User: The target is prefoldin subunit alpha from Thermoplasmatales archaeon E-plasma: MIRLTENEQEITLSQEIQYLQNIIESTDRQISVLSKGAEDYLRALSVLEESAIESSGDVRISIGGGVFVKARIESSKPLIIPIGSGIFIEESPDQTKERLKKLISDINATLENMNAQRKVAASQYEQLISMMRENAGKKE

The starting minibinder is: SRRERIERIEAPLEGYPYLRSLLDDFKEAYRRMGYDDEEAYDLGLEAFLEELREMFPDFLEVFQ

A model of the two together, with the target as the first chain:
Amino acid sequence: MIRLTENEQEITLSQEIQYLQNIIESTDRQISVLSKGAEDYLRALSVLEESAIESSGDVRISIGGGVFVKARIESSKPLIIPIGSGIFIEESPDQTKERLKKLISDINATLENMNAQRKVAASQYEQLISMMRENAGKKE
Amino acid sequence: SRRERIERIEAPLEGYPYLRSLLDDFKEAYRRMGYDDEEAYDLGLEAFLEELREMFPDFLEVFQ
């Protein structure tokens, strides 16, 4: 095993700290995106479960400037669902409810895995920061 | 090979159910457009990887 000089150890430690920080920040961004997606799916699911579309046939749609257009909801027609990359599908309200429930469950399971990965990286990061502070104290 | 590529994509999805659902949705969308199973998979995979590039770029490394 090659032993590093004190200066080489500090450079290696600093590089690993930066690597872990980048992983944590990237993971946090992905968790935020998924969490917001789950919240958005939950809001859509709540609307469908309350039968608000079935009971709100005549609605007003804002077009800005305090101006509204009148519209009518087609409560028995397929809903339009974006699935990403500019692709849309059409499904019944009942099929959409089941899809939303599954997507929310899948996001929560994915978030559990990502949170576990983040926890490991954060623990490693804190360990290296403690070593860095100890080394800095010796040089003062 | 195509089989090895498919296994490399499919194996990690077990840990990321949302990404599994995303890929499955893209494949089914292309099937609904009239593509056969093999073509729908290939096209769906391209759409899936593009979505990962935009939304979850760190996950691309999992599927290499």

Model: Every structure and effect described here comes from a computed prediction of the interface, not from measurement.

User: Should the binder mutation S21E go into the affinity-maturation round?

Model: No; it is predicted to undermine binding severely. S21 hydrogen-bonds to the target's K102 and D106. Glutamate forms a salt bridge with K102 but puts a negative charge beside D106, which probably outweighs that gain. The binder also loses packing against target Y41 and M114.

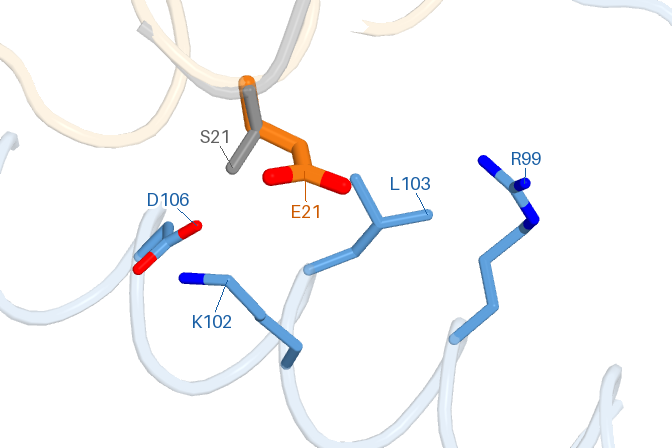
S21E beside target K102 and D106, with the old side chain gray, the new one orange and target residues blue. Each close-up shows one of several predicted models, with close polar atoms joined by dashes; the text goes by what most predictions agree on, which may be fewer bonds.

User: Could A47M weaken the interaction with the target?

Model: Yes, the prediction is weaker binding. Methionine packs against target I87, but the hydrogen bond from A47's backbone to target S85 disappears. The longer side chain may prevent a close approach to that loop.

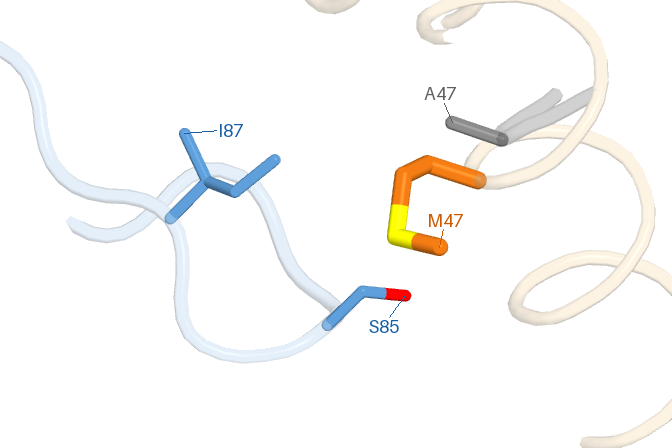
A47M with target S85 and I87.

User: Would F26L leave the binder binding any differently from the best design so far?

Model: No, predicted binding is essentially the same. F26 covers the target's I83, G84, S85 and I87, whereas leucine reaches only I83, and binder A47 loses its bond to S85. The contacts don't explain why this costs so little. F26 stays.

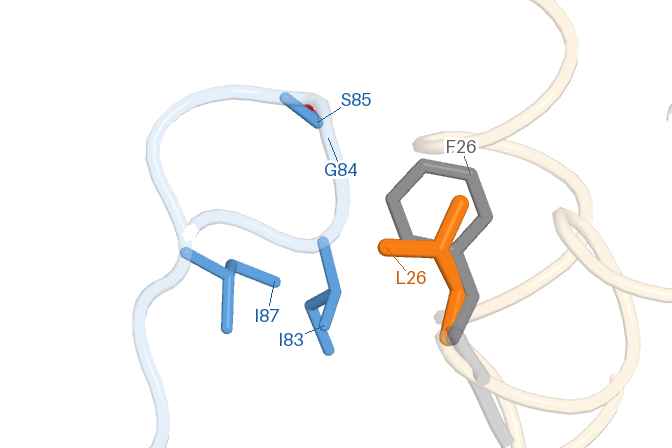
F26L with target I83, G84, S85 and I87.

User: Should Y18H, E51N and D58Q go forward together?

Model: No; expected binding falls sharply, with no reliable placement on the target. Y18 normally sits among target L34, Y41, L103, D106 and I107, while E51 and D58 hydrogen-bond to target S85 and S26. The blame could lie with any of these mutations.

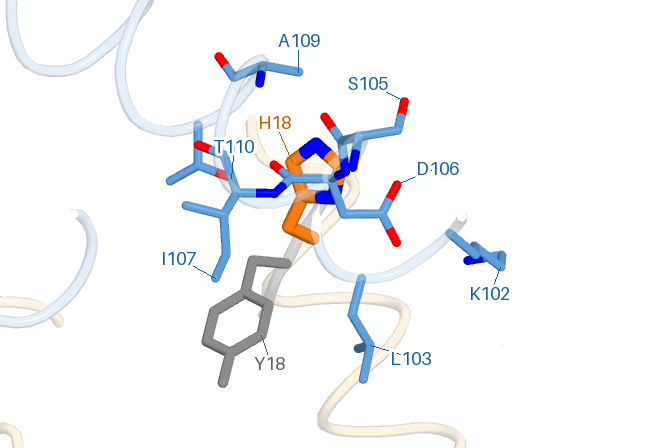
Y18H overlaid on the earlier pose, near target L103, D106 and I107.

User: Could Y18N alone weaken the interaction?

Model: Yes, it likely weakens it drastically, and the predicted docking becomes uncertain. Asparagine is presumably too small and polar for the largely hydrophobic site that the tyrosine ring fills.

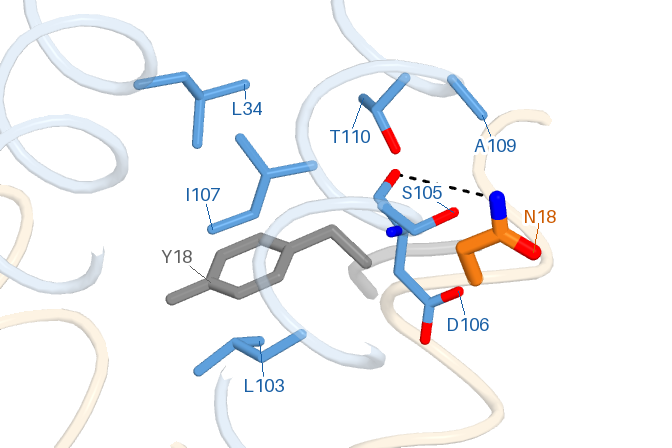
Y18N near target L34, L103, D106 and I107.

User: Would F26R, Y30I and A47Y change how the binder holds the target?

Model: Yes, it should bind more weakly. R26 hydrogen-bonds to the backbone of target I83 but covers less of that patch, and I30 loses target I87. Y47 rests on S85 and I87 without the old backbone bond. Despite new contacts elsewhere, binder D25 also loses its salt bridge to target R99.

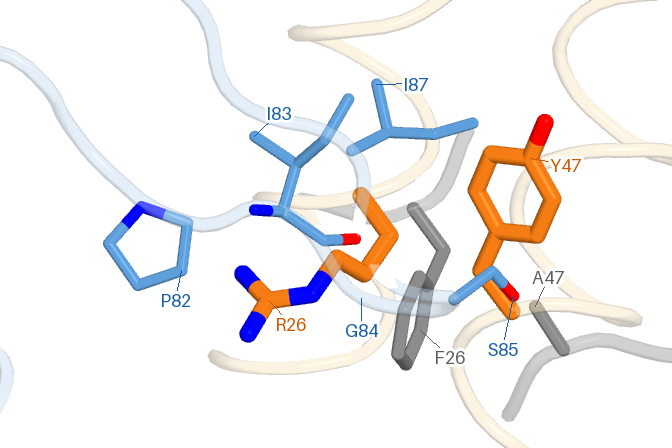
F26R and A47Y with target I83, G84, S85 and I87.

User: Is the combination of Y16Q, L22T and F59Q worth carrying forward?

Model: No; it seems, from the prediction, to undermine binding badly. Q16 still touches target T110 but loses the hydrogen bond to Q117, and T22 gives up a faint contact with I83. Q59 trades hydrophobic packing on target M114 for contacts with target S26 and Q30. The individual costs can't be separated.

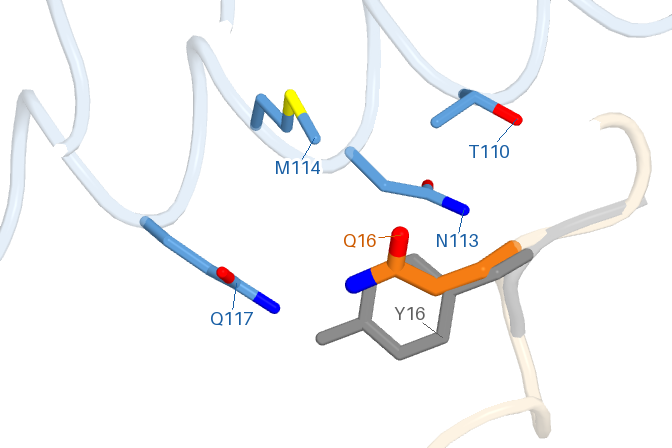
Y16Q with target T110, N113, M114 and Q117.

User: Could P17A weaken the interaction?

Model: Yes, a large loss is predicted. P17 packs against target D106 and T110. Alanine keeps D106 and makes a backbone hydrogen bond to T110, but the binder shifts position. Proline's rigid ring probably helps set how the second helix meets the target.

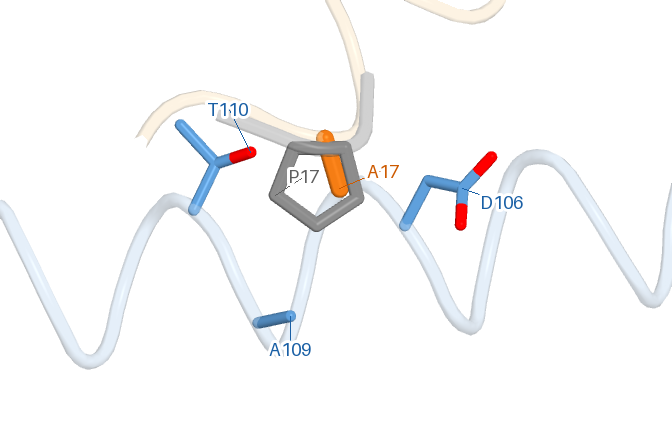
P17A with target D106, A109 and T110.

User: Would a candidate with Y16S, F26S and E51T bind any differently?

Model: Yes, far more weakly in the prediction, which finds no convincing docked arrangement. Serines replace the rings lying against target T110 and the I83 patch, and threonine may be too short to reach S85 as E51 does.

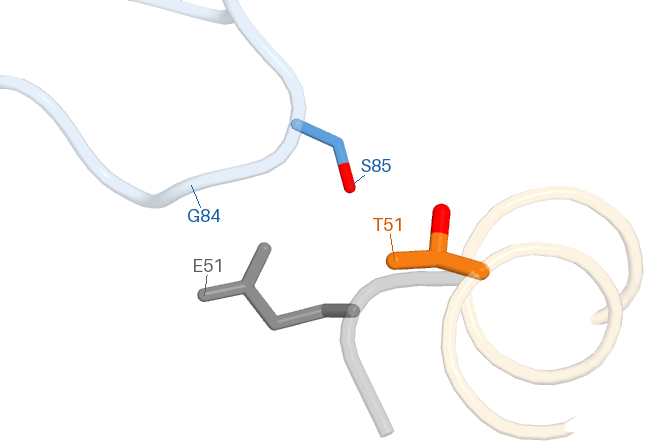
E51T overlaid on the earlier pose, beside target G84 and S85.

User: Should P17A, F26W and D58V go into the next round?

Model: No; modelled binding is far poorer, and the binder's position is unresolved. P17A is already costly alone, so this says little about tryptophan on the target's I83 patch or valine replacing the hydrogen-bond partner of target S26.

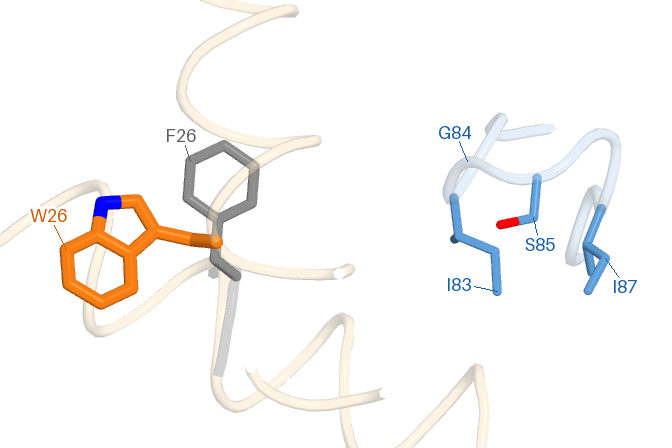
F26W near target I83, G84, S85 and I87.

User: Could G44A weaken the interaction?

Model: Unlikely; it is predicted to strengthen it, and this becomes the best design so far. Neither residue makes steady contact with the target, although binder D58 gains packing against target R29. Alanine favors helices more than glycine does, so it may steady the binder's third helix.

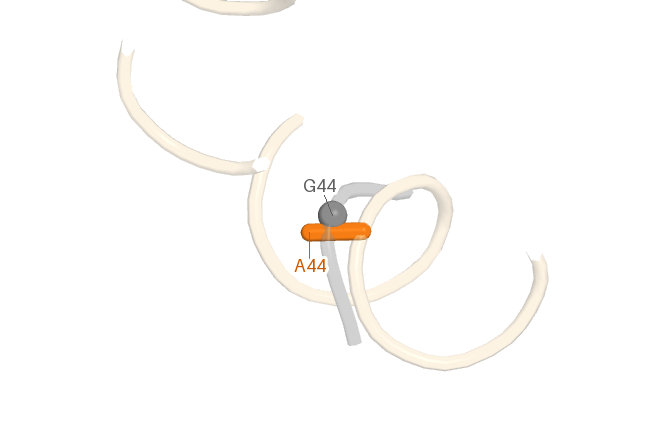
G44A, with no target residue close enough to draw.

User: Would G15K, Y18D and F26Q alter binding relative to that G44A design?

Model: Yes, it should be much weaker, and no dependable pose emerges. G15's backbone normally hydrogen-bonds to target N113. The other mutations put polar groups on hydrophobic patches, including a negative charge near target D106, though their effects aren't isolated.

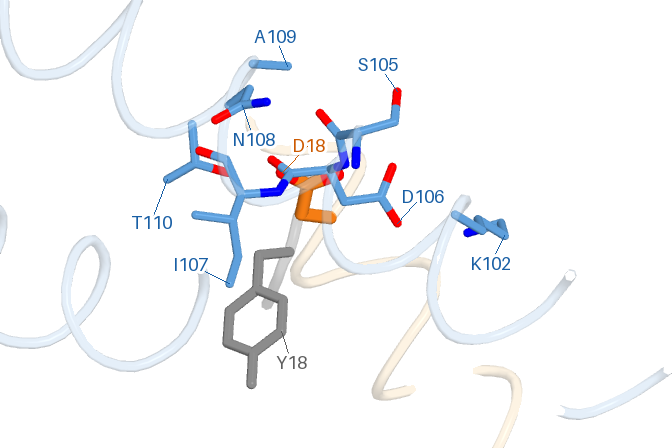
Y18D overlaid on the earlier pose, near target D106, I107 and T110.

User: Should Y18L be taken forward?

Model: No; it is expected to undermine binding severely. Leucine keeps target D106, I107 and the backbone bond to T110, but loses L34, Y41 and L103. Being hydrophobic seems insufficient here without the reach of a large ring.

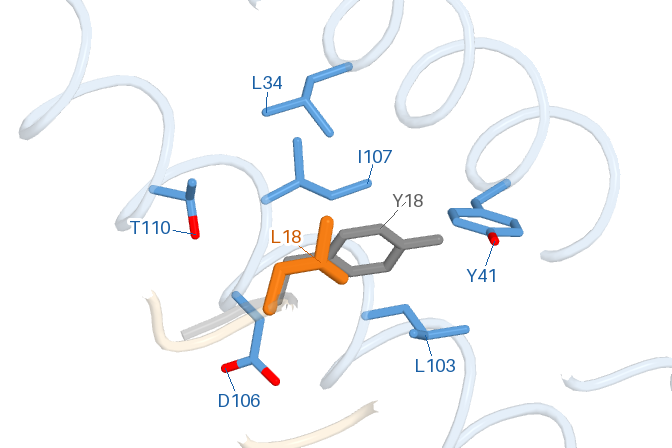
Y18L with target L34, Y41, L103, D106, I107 and T110.

User: Could D25E, E50D and F59K together weaken the interaction?

Model: Yes, the predicted weakening is large. E25 touches target R99 without the salt bridge, and D50 loses a slight contact with S85. K59 keeps target Q30 but leaves the hydrophobic L34 and M114. Binder F26 and A47 also lose contact with S85, and new packing elsewhere doesn't appear to compensate.

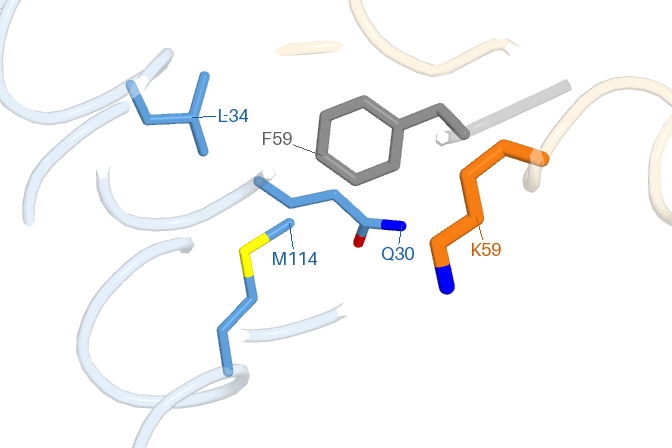
F59K with target Q30, L34 and M114.

User: Would Y18E, A47V and E51K make any difference to binding?

Model: Yes, computed binding is far weaker, with no trustworthy placement. A charge replaces the ring in the target's L103 and I107 site, while both residues bonded to target S85 change. Losing that ring could be enough, judging by the single mutations there.

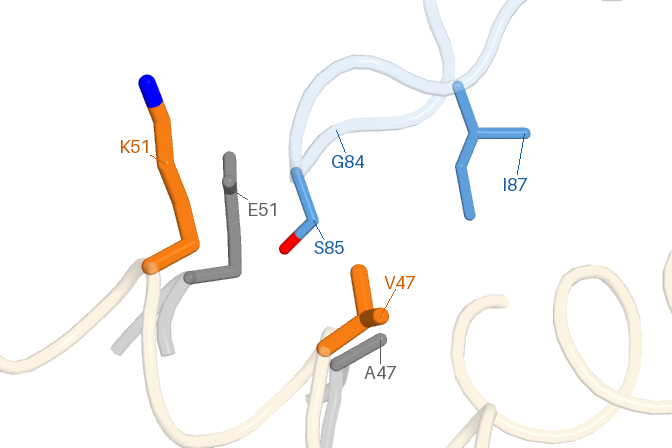
E51K and A47V overlaid on the earlier pose, near target G84, S85 and I87.

User: Should A29E, Y30F and E51N go into affinity maturation?

Model: Not as a set; they are predicted to weaken binding. E29 packs against target I83 and I89, and F30 keeps I87. N51 bonds to S85 through its own backbone, but loses the side-chain bond and the packing on G84. Binder D58 also loses contacts with target S26, R29 and Q30, while E61 picks up S26.

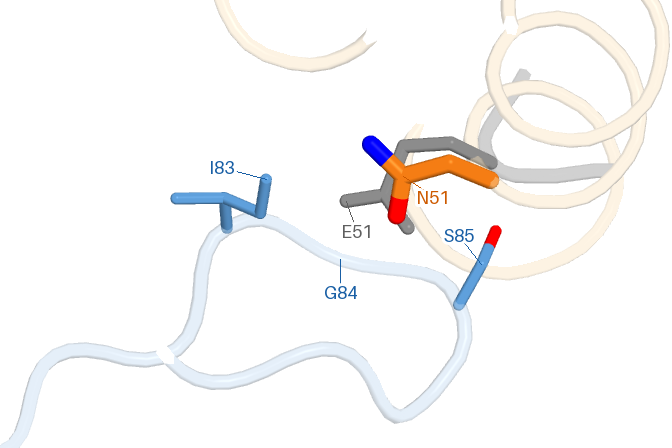
E51N with target I83, G84 and S85.

User: Could Y18F, L19Y and Y30F weaken the interaction?

Model: Unlikely; together they should strengthen it, making this the best design so far. F18 loses target Y41 but keeps L34, L103, D106, I107 and the backbone bond to T110, so the ring appears more important than the hydroxyl. Y19 reaches target L34, where leucine had no steady contact, and F30 stays on I87. Binder Y16 gains a hydrogen bond to target Q117, while F59 loses packing. No single mutation can be credited.

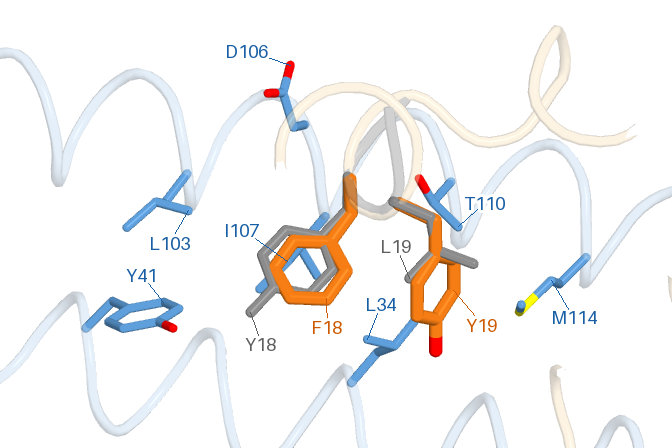
Y18F and L19Y with target L34, Y41, L103, D106 and I107.

User: Would Y16Q, Y19L and D25L leave that design binding any differently?

Model: Yes, much more weakly by prediction. Q16 only grazes target T110 and M114 and loses Q117, while L19 lets go of L34. L25 packs against I83 and R99 but cannot form a salt bridge. Binder E28 pairs with R99 instead, though close to the target's like-charged E91.

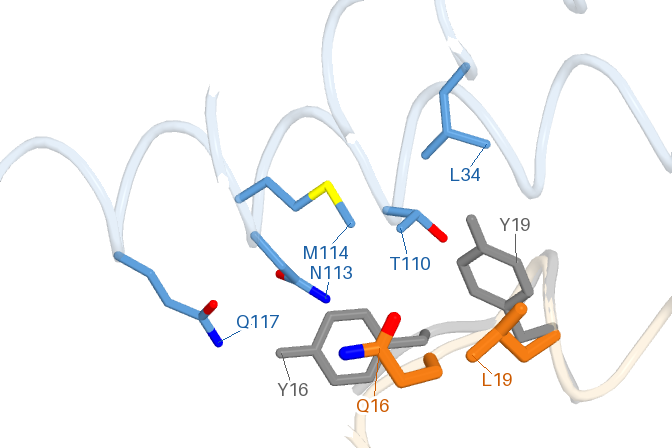
Y16Q and Y19L with target L34, T110, M114 and Q117.

User: Should P17T, E51L and F59L be carried forward?

Model: No; predicted binding drops steeply, and the docking is uncertain. The candidate removes the proline lying against target D106, A109 and T110, and the glutamate side chain bonded to S85. F59 has only faint contacts by now, so the other mutations are likelier causes.

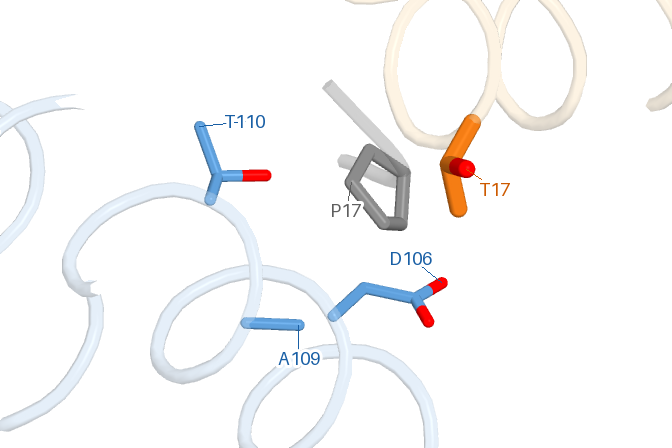
P17T overlaid on the earlier pose, near target D106, A109 and T110.

User: Which design is best overall, and what does this target want?

Model: The best carries G44A, Y18F, L19Y and Y30F, and is predicted to bind far better than the start, with a confidently modelled interface: SRRERIERIEAPLEGYPFYRSLLDDFKEAFRRMGYDDEEAYDLALEAFLEELREMFPDFLEVFQ

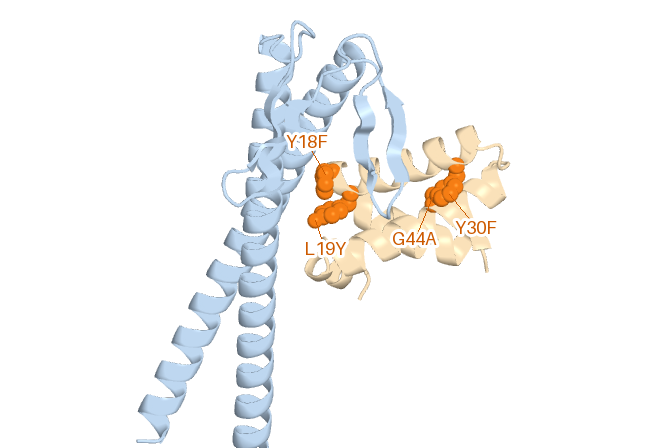
The final complex, with the target pale blue, the binder pale orange and the changed side chains as orange spheres.

The predictions favor a large aromatic ring at binder position 18, among target L34, L103 and I107. Around it, they favor P17 against D106 and T110, and a small, neutral S21 bonded to K102 and D106. Y16 against T110, M114 and Q117, Y19 on L34, and D25 paired with R99 also look useful, though they change only in combinations.

At the target's I83 to I87 patch, they favor phenylalanine or leucine at binder position 26, an aromatic at 30, a small A47, and E51 bonded to S85. Away from the interface, alanine beats glycine at 44.

They argue against smaller or charged residues at 18, replacing P17, placing a negative charge beside target D106, and adding bulk at 47.